Changes to a nanobody against UPF0145 protein DI628_01160

The site on UPF0145 protein DI628_01160, from Pseudomonadota, posed a mixed chemical problem. Its helices and strands placed aromatic and aliphatic side chains, which favor burial, near carboxylates, which are costly to strip of water. All structures and outcomes here were model predictions, and none was tested by experiment.

Target sequence: MLMITTNSVEGYRIRKYGPLVASEVVMGTNLFRDFFAKVRDVVGGRSGAFQEALKDARELVLQEMQEQAVAEGCNAVIGIDLDYGEISGGDKTMLLVAAQGTAVFIEPM

Starting nanobody (VHH): QVQLVESGGGLVQAGGSLRLSCAASGNISIIYKMGWYRQTPGSQRELVATIGIDRRIGAGNTNYVDSVKGRFTISGDNAKNTVYLQMSSLKPEDTAVYYCNLENLIYPPGEDYDYWGQGTQVTVSS

Backbone model:
Amino acid sequence: MLMITTNSVEGYRIRKYGPLVASEVVMGTNLFRDFFAKVRDVVGGRSGAFQEALKDARELVLQEMQEQAVAEGCNAVIGIDLDYGEISGGDKTMLLVAAQGTAVFIEPM
Amino acid sequence: QVQLVESGGGLVQAGGSLRLSCAASGNISIIYKMGWYRQTPGSQRELVATIGIDRRIGAGNTNYVDSVKGRFTISGDNAKNTVYLQMSSLKPEDTAVYYCNLENLIYPPGEDYDYWGQGTQVTVSS
């Protein structure tokens, strides 16, 4: 399914506007240090393992949004916005990964 | 939702060995941690061993409580989503209910990140 941040797709028209679709996951940042030595490595200011975990979280969010769009009879999600936020409570720090977009049905012009 | 199924507990003589198994199923994240904890009546649940797992590349770091180092080994089998605790040179002090635990790294906000098994009794007689 086409998942894009723009409000339109070149060469296509929107036949149907579906609802807003949204999804969120959390990532327990404490668990990284328990898992792999690579989580502690900093190359150019970032760990490669942390970047892969962020990619995994983002892919899960997008997959859920796609499933919502399919359930609404849509074939694309446009206007996608991704947000990252820190959640802290007690001894735990978590990263929120959230996204929203508009489900649409597009067809070639 | 994650389900944990423990097995392998029982009665064993001091100096003997047991192998505990914990099979996990359900919505397990690509990166997660599993472990074994134990509890005697009237005491807090104590960490025994943990293992980090990435389903793409396998087992990561292990950790053990000092009292079991050199006697217990935690390992994982990615093909079966199962972790094992090999217990050797067992002592009467190891008698406890052993609980399997799983913690997901990545999960939906409305879901729990940690899950517990029902526990399996290990009894070490002198």
């Amino acid at each position: 399914m086409l998942m894009i941040t723009t409000n339109s797709v070149e060469g296509y028209r929107i036949r149907k506007y579906g609802p807003l679709v949204a999804s969120e996951v959390v990532m327990g940042t404490n668990l990284f240090r328990d898992f792999f030595a690579k989580v502690r490595d900093v190359v150019g200011g970032r760990s490669g393992a942390f970047q892969e975990a962020l990619k995994d979280a983002r892919e899960l969010v997008l997959q859920e949004m796609q499933e919502q769009a399919v359930a609404e009879g849509c074939n694309a999600v446009i206007g996608i916005d991704l947000d990252y936020g820190e959640i802290s409570g007690g001894d735990k720090t978590m990263l929120l990964v959230a996204a929203q977009g508009t489900a649409v049905f597009i067809e070639p012009m | 939702q994650v389900q944990l199924v423990e097995s392998g507990g029982g009665l064993v003589q001091a100096g003997g060995s047991l192998r505990l198994s914990c099979a996990a199923s359900g919505n397990i994240s690509i990166i997660y941690k599993m472990g074994w904890y134990r509890q005697t009546p009237g005491s807090q649940r104590e960490l025994v061993a943990t293992i980090g797992i990435d389903r793409r590349i396998g087992a990561g770091n292990t950790n053990y409580v000092d009292s079991v180092k050199g006697r217990f080994t935690i390992s994982g089998d990615n093909a079966k989503n199962t972790v094992y605790l090999q217990m050797s040179s067992l002592k009467p002090e190891d008698t406890a209910v052993y609980y399997c635990n799983l913690e997901n790294l990545i999960y939906p906000p409305g879901e729990d990140y940690d899950y517990w098994g029902q526990g399996t009794q290990v009894t070490v007689s002198s």

Residues were numbered sequentially along each chain, without an antibody numbering scheme. The starting nanobody, which could not be placed reliably on the target, served as the first working design.

Candidate 1. The L105H change in CDR3 compromised predicted affinity for the target. It replaced an aliphatic side chain with a more polar ring, but neither version had a dependable pose, so the loss could not be traced to a contact.

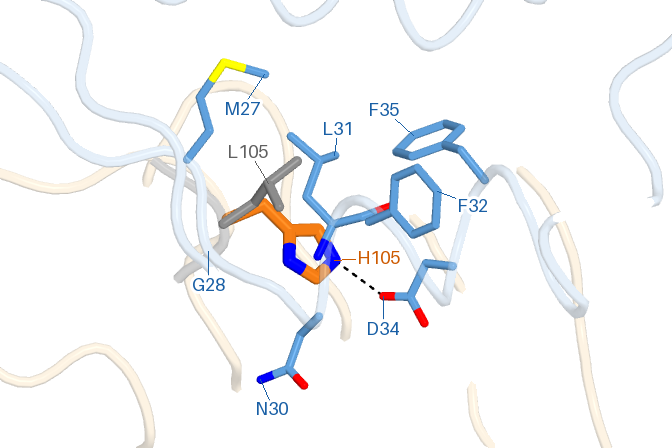
L105H near target M27, L31, F32 and F35, with the old side chain gray, the new one orange and target residues blue. These views use one predicted model apiece and draw its polar contacts as dashes; the text counts only contacts that most of the models share.

Candidate 2. The K33R variant, in CDR1, looked like neither a better nor a worse binder than the working design in the model. The positive charge was conserved and the pose remained uncertain. K33 stayed.

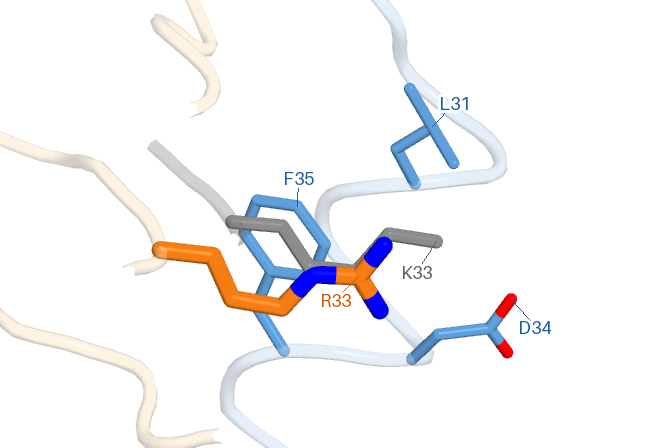
K33R near target L31, D34 and F35.

Candidate 3. Next came I31L+Y107P, in CDR1 and CDR3, which tended to worsen predicted binding. Proline removes a backbone NH and restricts a loop, whereas leucine only moves a branch point. Without a trustworthy pose, however, this paired result could not be assigned to either change.

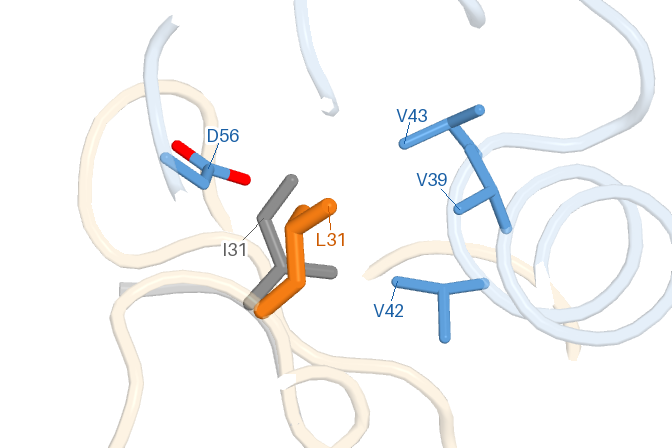
I31L near target V39, V42, V43 and D56, with the old binder overlaid on the new pose.

Candidate 4. The computed affinity of Y107L, set against the working design, came out behind. Leucine kept the backbone NH, so the tyrosine side chain itself seemed to matter, although the placement was still too uncertain to show why. Y107 stayed.

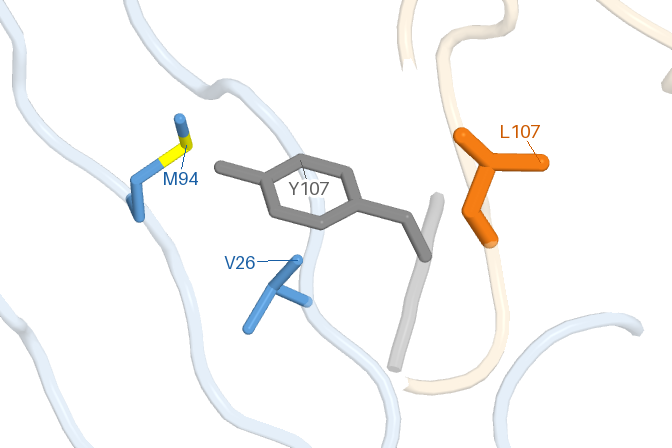
Y107L near target V26 and M94.

Candidate 5. The Y113G change, later in CDR3, spared predicted affinity. Removing a whole aromatic side chain at no evident cost suggested that it contributed little at this stage, but there was no reliable pose to check. The change was not kept.

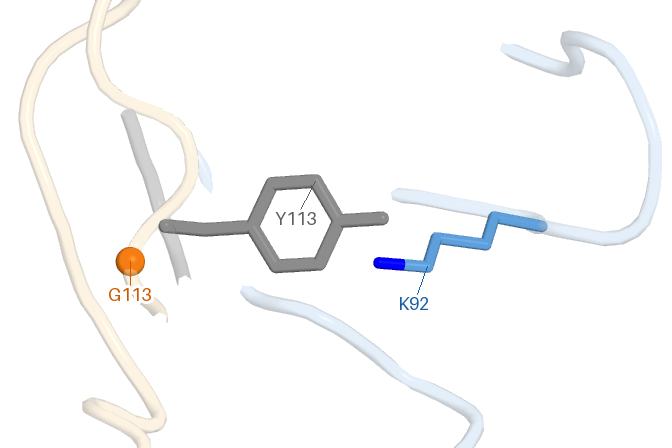
Y113G near target K92.

Candidate 6. The P108F variant, in CDR3, looked like a better binder in the model. A credible pose appeared where there had been none, with binder F108 lying against target V25 on a strand and E64 on a helix. The phenyl ring probably covered nonpolar surface beyond the reach of proline, and removing proline may also have freed the loop. This became the working design.

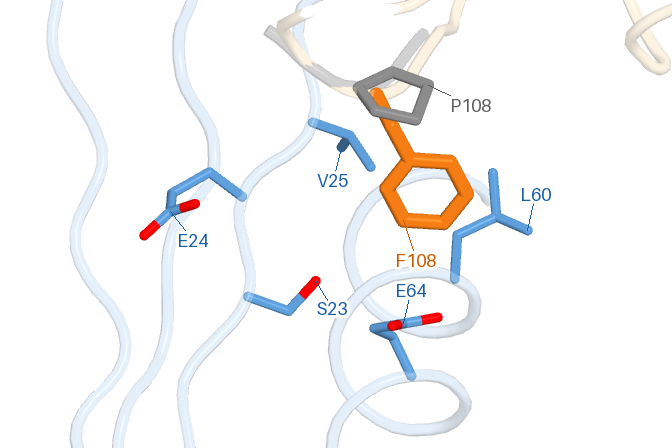
P108F near target S23, E24, V25, L60 and E64.

Candidate 7. Then came T50A+P109V, in CDR2 and CDR3, which greatly improved predicted binding. Binder P109 had rested on target E24, V25 and V26. V109 kept the E24 and V25 contacts and formed a backbone-to-backbone hydrogen bond with E24, plausibly because valine has the NH that proline lacks and suits an extended strand. Binder A50 touched target F35, as threonine had. Elsewhere, binder N63 reached F35 and F108 reached L60, while I31 left target A53. The new hydrogen bond was an attractive explanation, but neither change was tried alone. Both were carried forward.

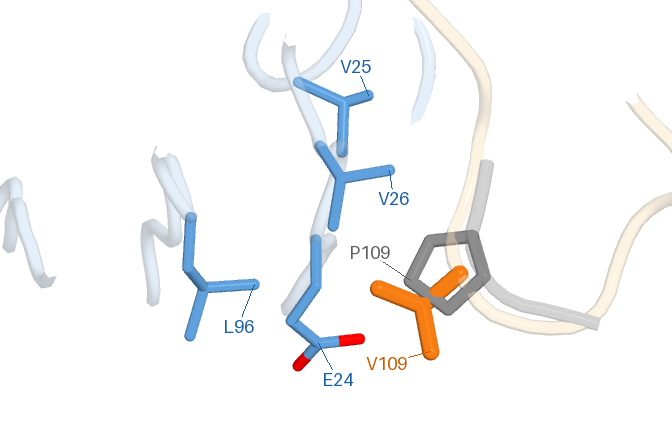
P109V near target E24, V25, V26 and L96.

Candidate 8. The modelled affinity of R56N, in CDR2, came out far behind that of the working design. Binder R56 had formed salt bridges with target E52 and D56, whereas the shorter, neutral asparagine lay against target S47 and hydrogen-bonded to its backbone. The pose shifted, and binder L105 lost its packing and backbone hydrogen bond with target G28. The arginine therefore appeared to anchor the nanobody at the acidic helix, and it stayed.

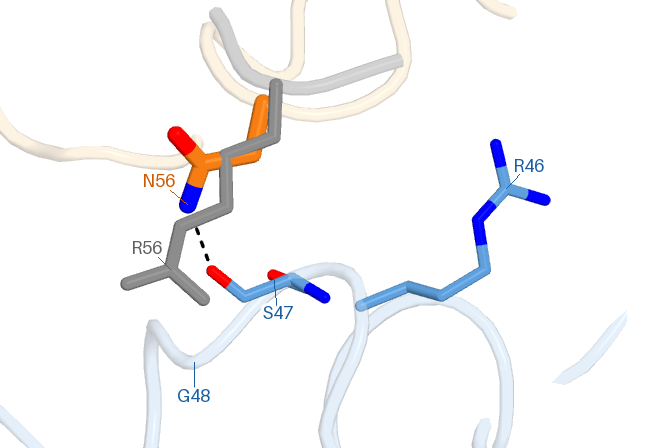
R56N near target R46, S47 and G48, with the old binder overlaid on the new pose.

Candidate 9. The L105S change in CDR3 compromised predicted affinity. Leucine had nestled among target M27, G28, L31 and F32. Serine kept the backbone hydrogen bond to G28 and still touched L31 and F32, but no longer packed against M27 or G28, and binder I106 also lost M27. New contacts elsewhere did not compensate. As with histidine earlier, a more polar side chain seemed a poor substitute for leucine, which was retained.

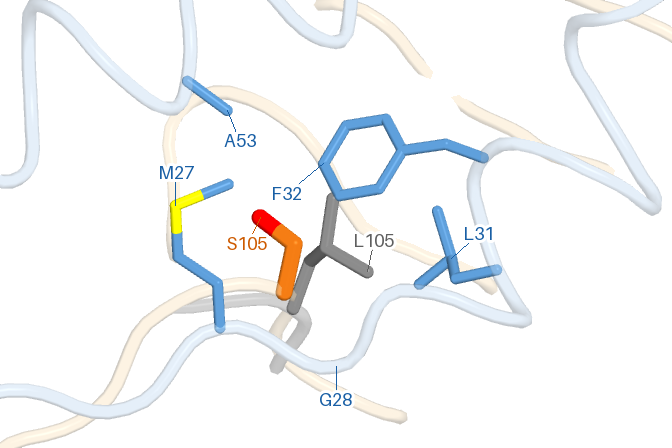
L105S near target M27, G28, L31, F32 and A53.

Candidate 10. The K33R variant, tried again now that there was a pose, looked about as good as the working design in the model. Lysine and arginine both lay against target L31 and F35 without a salt bridge, suggesting that their shared aliphatic stem did the work. Binder I31 lost target F32 at no apparent cost. K33 stayed.

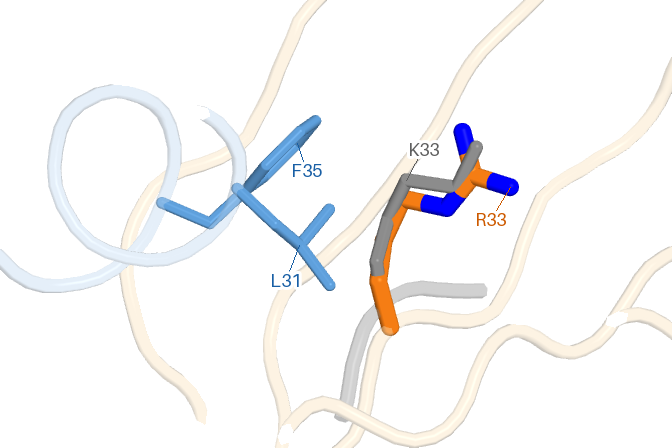
K33R near target L31 and F35.

Candidate 11. Next was I31K in CDR1, which tended to improve predicted binding. Isoleucine had touched target F32 and F36. Lysine gave up F32, kept F36 and formed salt bridges with target E52 and D56. Its hydrocarbon stem and charged tip seemed well matched to this border between aromatic and acidic surface. Binder L105 traded packing on target G28 for F36, and binder D54 came close to the like-charged target E52, a possible penalty. This became the working design.

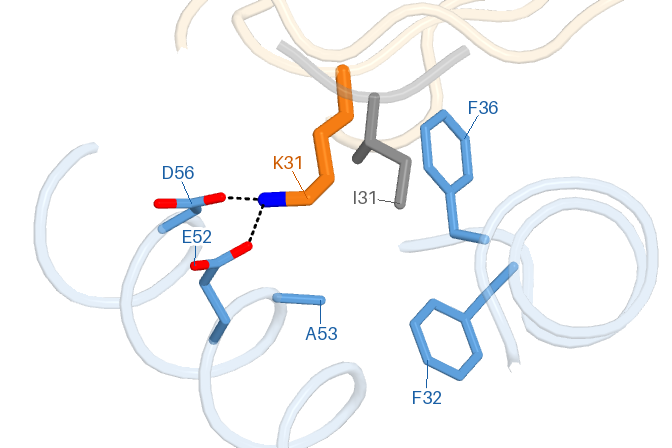
I31K near target F32, F36, E52, A53 and D56.

Candidate 12. The computed affinity of I30F, in CDR1, came out even with the working design. Isoleucine had rested against target D56, which phenylalanine only grazed, and binder I106 picked up target A53. A larger hydrophobic group apparently had little to gain beside a carboxylate. I30 stayed.

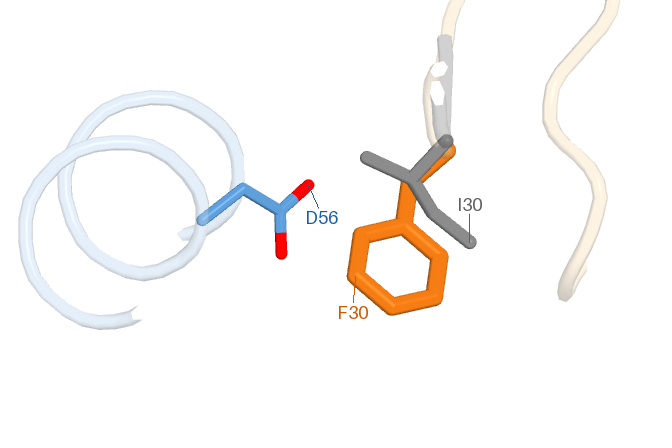
I30F near target D56.

Candidate 13. The G52S+I106V pair, in CDR2 and CDR3, severely compromised predicted affinity. Binder G52 had only skimmed target F35 and F36, while serine sat against F35. Binder N61, in the framework, lost its hydrogen bonds to the backbone of target D34, F35 and A37. V106 kept isoleucine's contacts with target V25, M27 and A57 but exchanged D56 for L60. Crowding by serine may have displaced N61, though the shorter valine could also have been responsible. Neither change was kept.

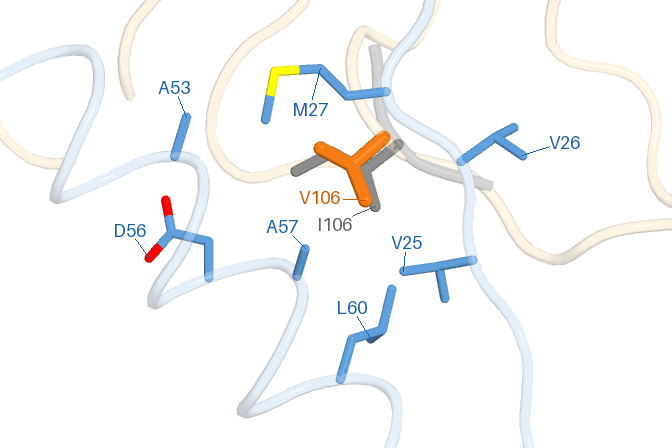
I106V near target V25, M27, D56, A57 and L60.

Candidate 14. The L105Q variant, in CDR3, looked like a far worse binder in the model. Glutamine still touched target L31 and F32 and hydrogen-bonded to the L31 backbone, but it lost leucine's contacts with M27 and F36 and the backbone bond to G28. The salt bridge from binder K31 to target D56 also disappeared. Histidine, serine and glutamine had now all fallen short, suggesting that this hydrophobic patch needed a nonpolar partner. L105 stayed.

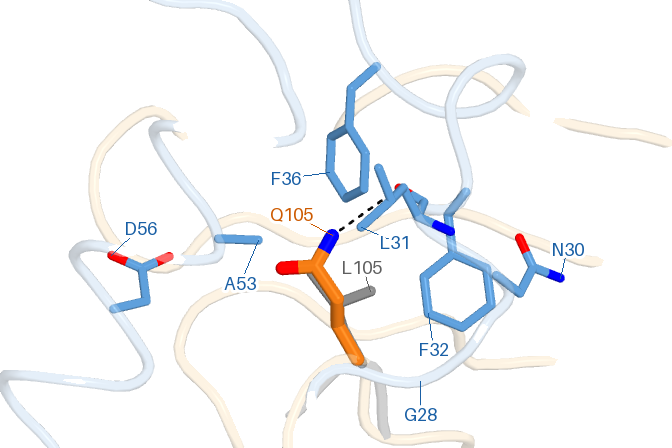
L105Q near target G28, L31, F32 and F36.

Candidate 15. Then came F108L in CDR3, which tended to leave predicted binding alone. Leucine reached target V25, L60 and E64 just as phenylalanine had, while binder I106 exchanged target V25 for A53. Hydrophobic bulk thus seemed to matter more here than aromaticity. F108 stayed.

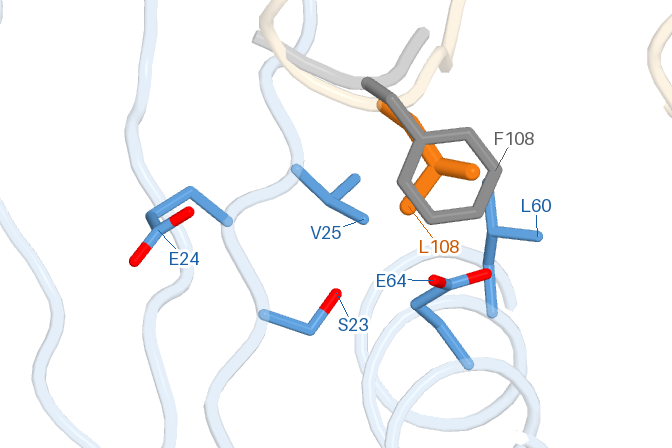
F108L near target V25, L60 and E64.

Candidate 16. The modelled affinity of I51M, in CDR2, came out even with the working design. Both side chains only brushed target F35, which probably left little to gain or lose. Binder N61 lost its hydrogen bond to the target D34 backbone without evident cost. I51 stayed.

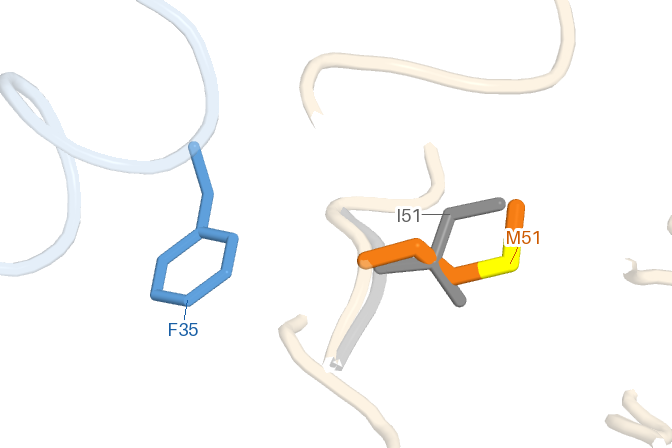
I51M near target F35.

The best design overall was candidate 11, carrying I31K+T50A+P108F+P109V. It had a confidently modelled interface and was predicted to bind far better than the starting nanobody.

Final sequence: QVQLVESGGGLVQAGGSLRLSCAASGNISIKYKMGWYRQTPGSQRELVAAIGIDRRIGAGNTNYVDSVKGRFTISGDNAKNTVYLQMSSLKPEDTAVYYCNLENLIYFVGEDYDYWGQGTQVTVSS

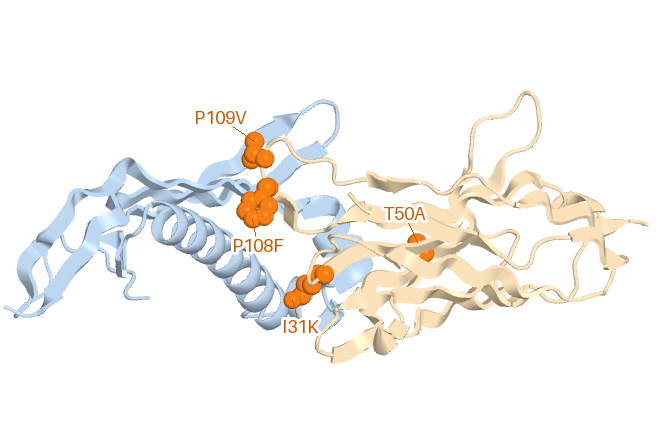
The final complex, with the target pale blue, the binder pale orange and side chains that differ from the start as orange spheres.

The predictions favored a CDR3 that paired its backbone with the target's strand, through binder V109 to E24, Y107 to V26 and L105 to G28. Along that stretch they favored leucine at 105 against target M27, L31, F32 and F36, tyrosine over leucine at 107, and phenylalanine or leucine at 108 against target V25, L60 and E64. The acidic pair, target E52 and D56, was best met by long cationic side chains, binder K31 and R56. Target F35 was surrounded by binder K33, A50, N61 and N63, with N61 also bonding to the nearby backbone and arginine acceptable at 33.

The predictions disfavored polar residues at binder position 105, loss of the arginine at 56, proline at 108 and the G52S+I106V pair. Proline at 107 or 109 also looked best avoided, although that evidence came only from paired changes. The substitutions tried at binder positions 30, 51 and 113 offered no predicted gain.